User: The target is a putative ester cyclase from Nocardioides: MPSNAEIARDLYLSWNERDFDRAAEMVKPDSEIIVVGTGEKFIGPDGVRRYDSNWAEGFPDGEITVDNILDAGDCVVVEFTGRGTHTGTLPTSMGPIPPTGRQLTLSLCDVLEFQEGKVKRQRSYFDTGSMMMQLGLLPEQAEAAQEAPR

The starting design is a 70-residue minibinder: GREEREVEARAARARAEQAPLFVLMFVLKQLGLEGSPRLQRAYDDAKRESNRLFEEWERLQRRLERIRAQ

Where do they meet?

Advisor: Two binder helices lie against the target's strand and loop stretch from T89 to P99. Helix 1 also reaches the target's G37–T38 loop and helical residues including T128, P139 and Q146. All structures and outcomes here are computed predictions, not measurements.

User: Round 1 pairs A19L with F54I. Binder A19, in helix 1, touches target P139, while F54, in helix 2, rests on target T89, P96 and P98. How does the pair alter recognition?

Advisor: Predicted recognition worsens, so the start remains the working design. No reliable pose emerges to show which mutation is responsible.

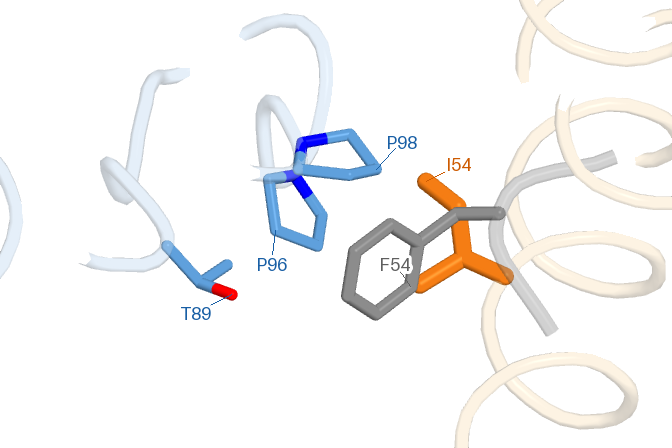
F54I beside target T89, P96 and P98, with the old side chain gray, the new one orange and target residues blue. These views use one predicted model apiece and draw its polar contacts as dashes; some don't hold up in repeat predictions, and the text doesn't count them.

User: Round 2 is R15Y. In helix 1, R15 touches target P98 and hydrogen-bonds to the P99 backbone. What's the binding outcome?

Advisor: No meaningful shift is predicted, so it is not kept. Y15 contacts target P98 and T100, and binder F26 gains target M132. The added packing may offset the lost hydrogen bond.

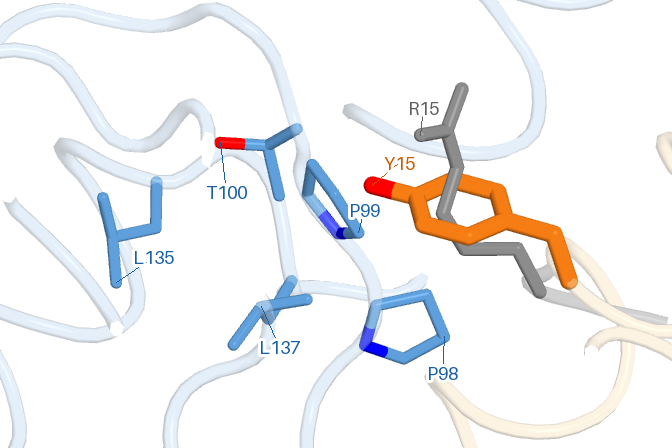
R15Y beside target P98, P99 and T100.

User: Round 3 combines Q18D and F22V in helix 1. Q18 grazes target P96 and P98, and F22 lies against target M94 and I97. Does binding improve on the working design?

Advisor: No, predicted binding declines, and both are dropped. The pose is uncertain. Losing the ring or placing a charge near nonpolar residues could each be costly.

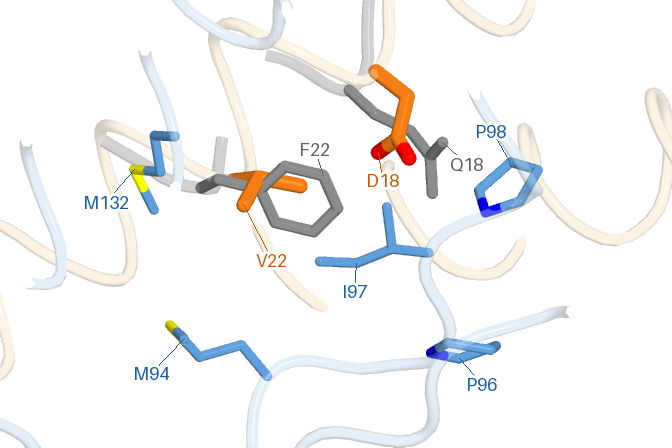
F22V and Q18D beside target M94, P96, I97 and P98.

User: Round 4 brings R13N and N51R. R13, in helix 1, meets target Q146, while N51, in helix 2, skims target G95 and P96. Is affinity left intact?

Advisor: Yes, predicted affinity is about the same, though there is no dependable pose to explain why. Neither mutation carries forward.

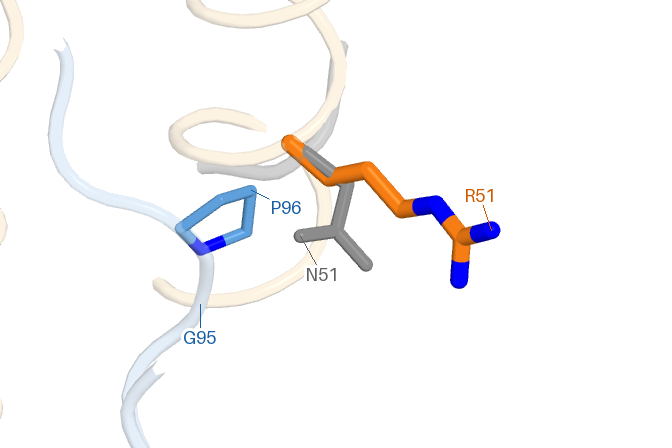
N51R beside target G95 and P96.

User: Round 5 tries F22M and F26Y in helix 1. F22 contacts target M94 and I97, and F26 contacts target T128. How does recognition change?

Advisor: Modelled recognition is essentially unchanged, and neither is kept. M22 retains both partners, Y26 adds target M132, and binder V23 gains target L138. Methionine plausibly supplies enough nonpolar bulk to replace the ring.

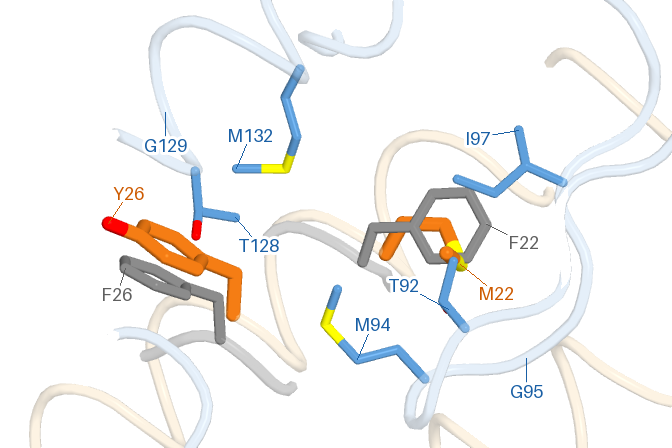
F22M and F26Y beside target M94, I97, T128 and M132.

User: Round 6 is A16W, at a helix 1 alanine touching target A142 and Q146. What happens to binding?

Advisor: No real shift is predicted, so alanine stays. W16 keeps those partners and adds target E143, but this largely polar patch may offer little reward for a big ring.

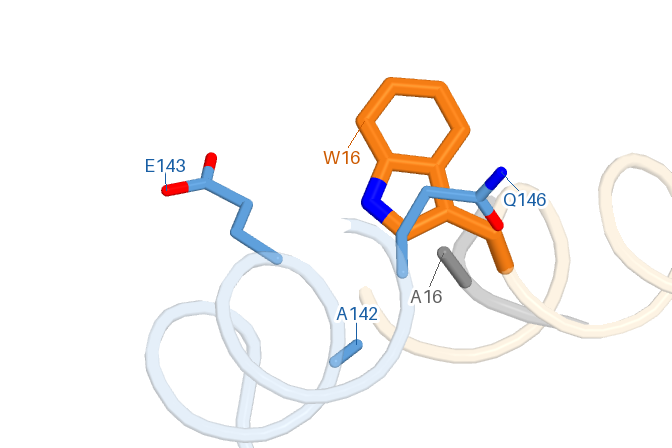
A16W beside target A142, E143 and Q146.

User: Round 7 joins A12S to F22M. A12, in helix 1, brushes target Q146, and F22 sits on target M94 and I97. Does this version bind better?

Advisor: No, computed binding is on a par, and the working design stands. S12 has no consistent contact, M22 holds the same partners, and binder F26 gains target M132. Methionine again seems an adequate substitute.

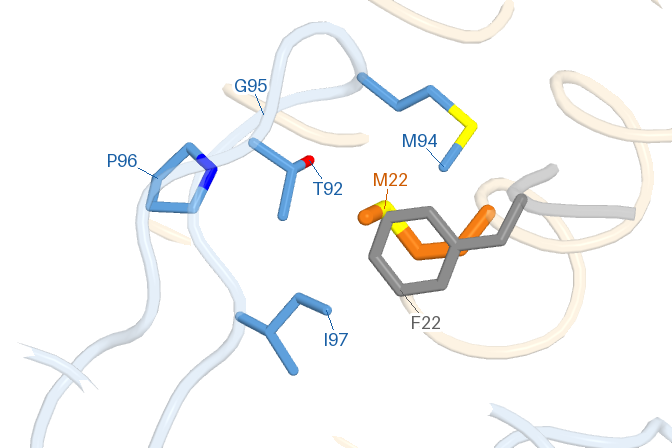
F22M beside target T92, M94 and I97.

User: Round 8 makes Y43F and F54L in helix 2. Y43 only just reaches target S93 and M94, while F54 covers target T89, P96 and P98. Does affinity hold?

Advisor: No, predicted affinity drops, and both are discarded. The binder cannot be placed with confidence, so contacts offer no explanation.

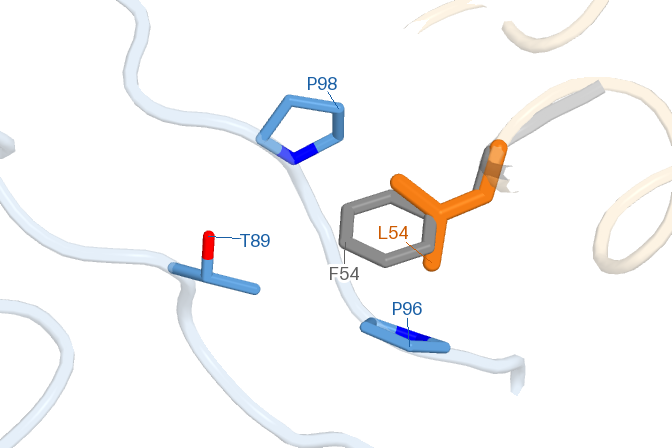
F54L beside target T89, P96 and P98.

User: Round 9 takes F54L alone, replacing that same ring on target T89, P96 and P98. How is recognition affected?

Advisor: Predicted recognition worsens, so F54 stays. The pose is again unreliable, but this mutation is enough to cause a loss, perhaps because leucine lacks a broad face to lay against prolines.

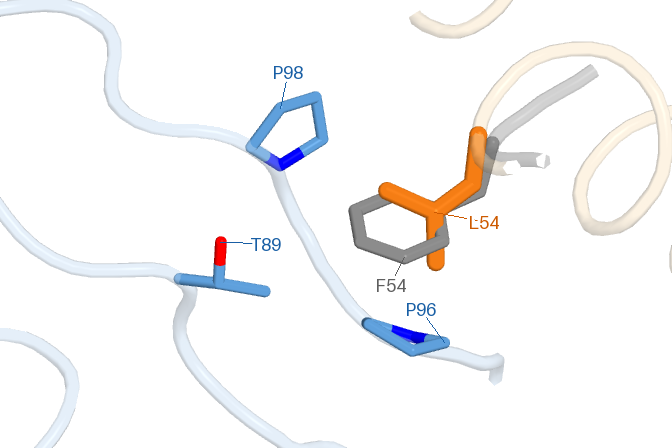
F54L with target T89, P96 and P98.

User: Round 10 is S50Y. In helix 2, S50 makes only glancing contact with target M94. What's the binding outcome?

Advisor: A large predicted improvement, and S50Y enters the working design. Y50 lies against target G95 and P96 and hydrogen-bonds to the P96 backbone. Binder F22 and F26 both gain target M132, and binder K29 gains a hydrogen bond to target S93. Tyrosine probably spans a gap that serine cannot, seating the whole binder more snugly.

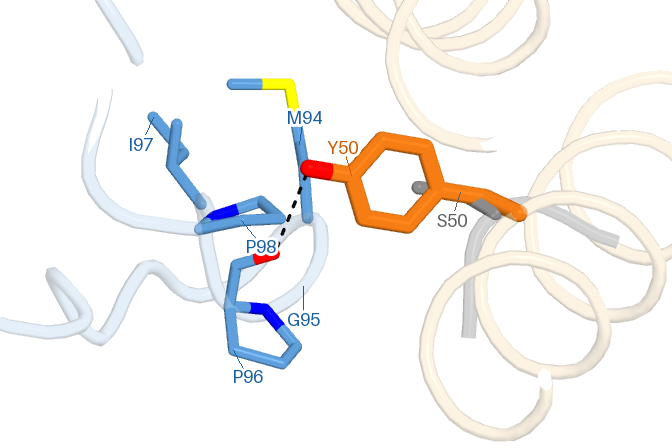
S50Y beside target M94, G95 and P96.

User: Round 11 pairs F26V with Y50W. F26 now touches target M94, T128 and M132, while Y50 meets target G95 and P96 and makes its backbone hydrogen bond. Does binding improve?

Advisor: No, predicted binding declines sharply, and neither is kept. No trustworthy pose emerges. Valine may leave a hollow, and tryptophan lacks tyrosine's hydroxyl, but their effects cannot be separated.

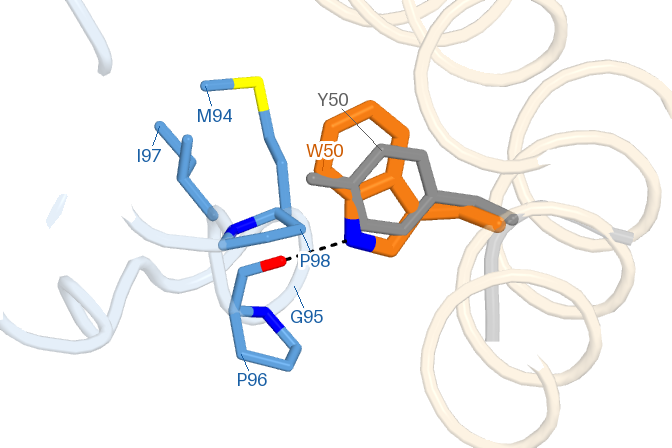
Y50W beside target M94, G95 and P96.

User: Round 12 is K47Q. In helix 2, K47 hydrogen-bonds to the target's S93 backbone and leans on its M94. Is affinity preserved?

Advisor: Yes, expected affinity is intact, but without a gain K47 stays. Q47 hydrogen-bonds to the backbones of target S93 and M94, suggesting that a long hydrogen-bond donor suffices, charged or not.

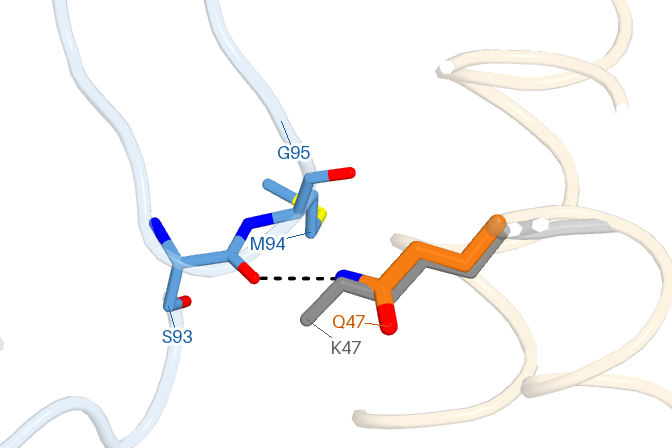
K47Q beside target S93, M94 and G95.

User: Round 13 is K29I. In helix 1, K29 hydrogen-bonds to target S93 and the T38 backbone, and touches target M94. How does this alter recognition?

Advisor: Predicted recognition improves, and K29I joins the working design. I29 gives up those bonds and nestles against target T38 and M94. Nonpolar packing may be worth more here because lysine must shed water to make its bonds.

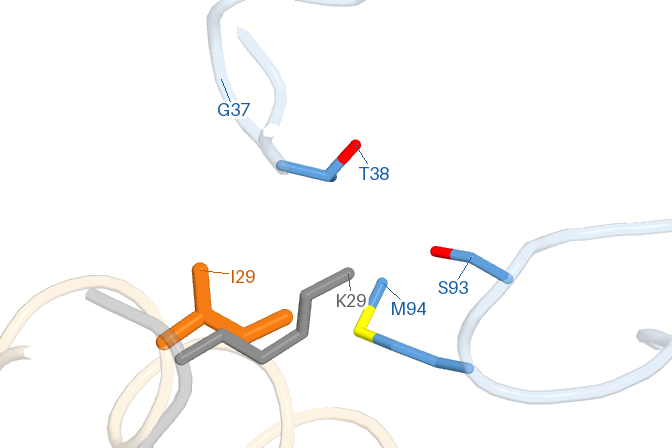
K29I beside target T38, S93 and M94.

User: Round 14 is Y50E, replacing the tyrosine that covers target G95 and P96 and bonds to the P96 backbone. What's the result for binding?

Advisor: A predicted reduction, so Y50 stays. E50 touches only target G95. Binder F22 loses target M132 and binder Y43 loses target M94, although binder A19 gains target L137. Glutamate likely suffers from having neither a ring nor a hydrogen-bond donor.

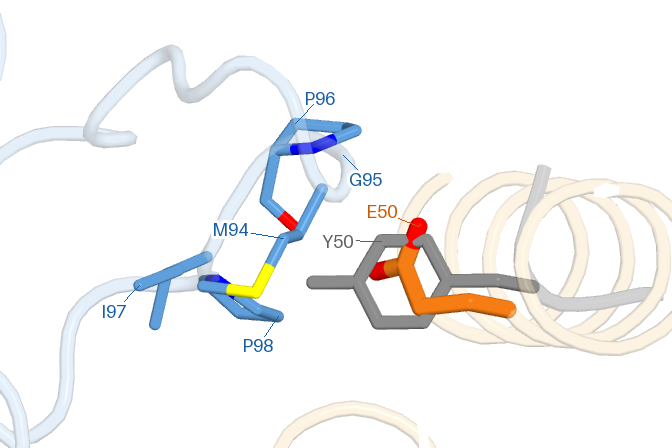
Y50E beside target M94, G95 and P96.

User: Round 15 applies F54L with Y50 and I29 in place. F54 still rests on target T89, P96 and P98. Is binding better than the working design's?

Advisor: No, modelled binding falls steeply, and F54 is retained. L54 keeps both prolines but loses target T89. Binder Q18, Y43 and W57 lose target P98, M94 and P99, respectively. The ring appears to brace the surrounding interface.

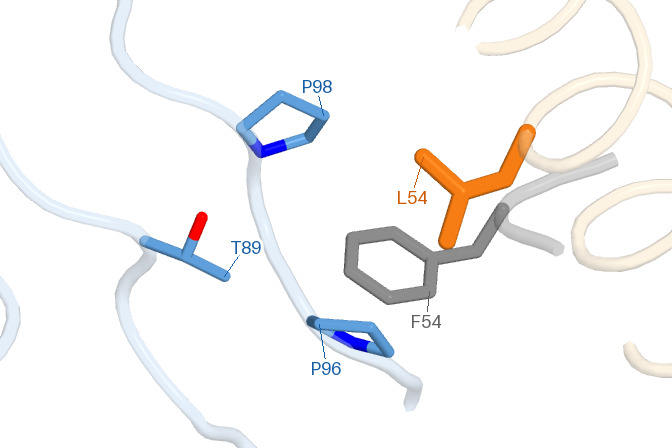
F54L near target T89, P96 and P98.

User: Round 16 combines R15T and F26Y. R15 touches target P98 and bonds to the P99 backbone, while F26 meets target M94, T128 and M132. Does affinity stay as it is?

Advisor: No, predicted affinity actually increases, and both are kept. T15 holds target P98 without the hydrogen bond, Y26 trades target M94 for T38, and binder A19 gains target L137. The added hydroxyl may suit the polar loop, but neither mutation can be credited alone, and F26Y brings no gain alongside F22M in round 5.

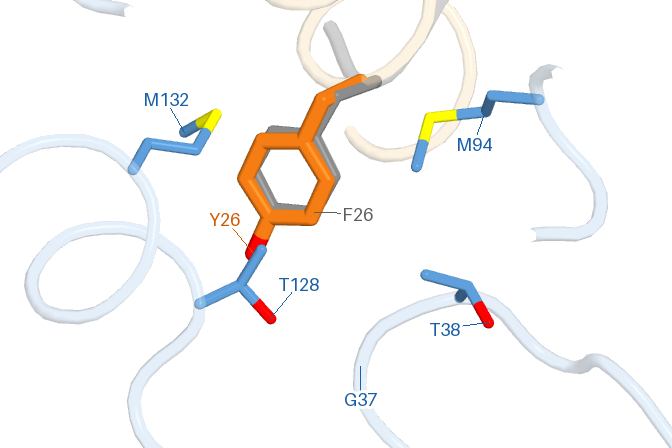
F26Y beside target T38, M94, T128 and M132.

User: Which design is best overall?

Advisor: The one carrying R15T, F26Y, K29I and S50Y, which has a confidently modelled interface and is predicted to bind far better than the start: GREEREVEARAARATAEQAPLFVLMYVLIQLGLEGSPRLQRAYDDAKREYNRLFEEWERLQRRLERIRAQ

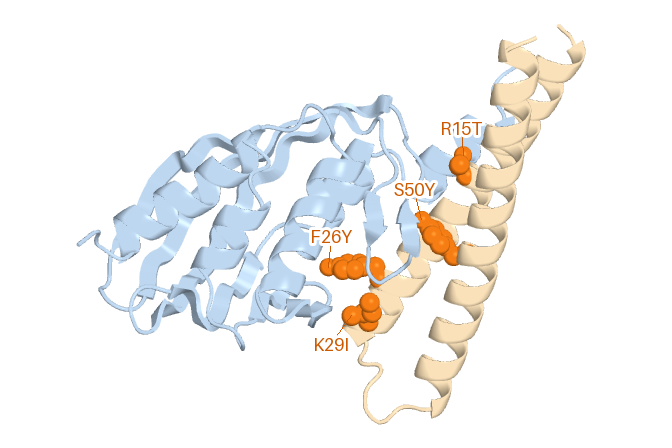
The final complex, with the target pale blue, the binder pale orange and side chains that differ from the start as orange spheres.

User: What does this target want from a binder?

Advisor: The predictions favor aromatic rings along the target's proline-rich stretch. On binder helix 2, Y50 covers target G95 and P96 and bonds to the backbone, F54 spans target T89, P96 and P98, and W57, never varied, meets target P98 and P99. Binder position 47 accepts lysine or glutamine as a donor to the target's S93 backbone.

On helix 1, they favor substantial, largely nonpolar side chains around target M94, M132 and T38: phenylalanine at 22, with methionine tolerated in the starting design, an aromatic ring at 26, and isoleucine over lysine at 29. Larger rings at binder positions 15 and 16 add contacts without predicted benefit.

They argue against leucine at binder position 54 and glutamate at 50. Valine at 22 or 26, isoleucine at 54 and tryptophan at 50 also look unpromising, though each appears only alongside another mutation.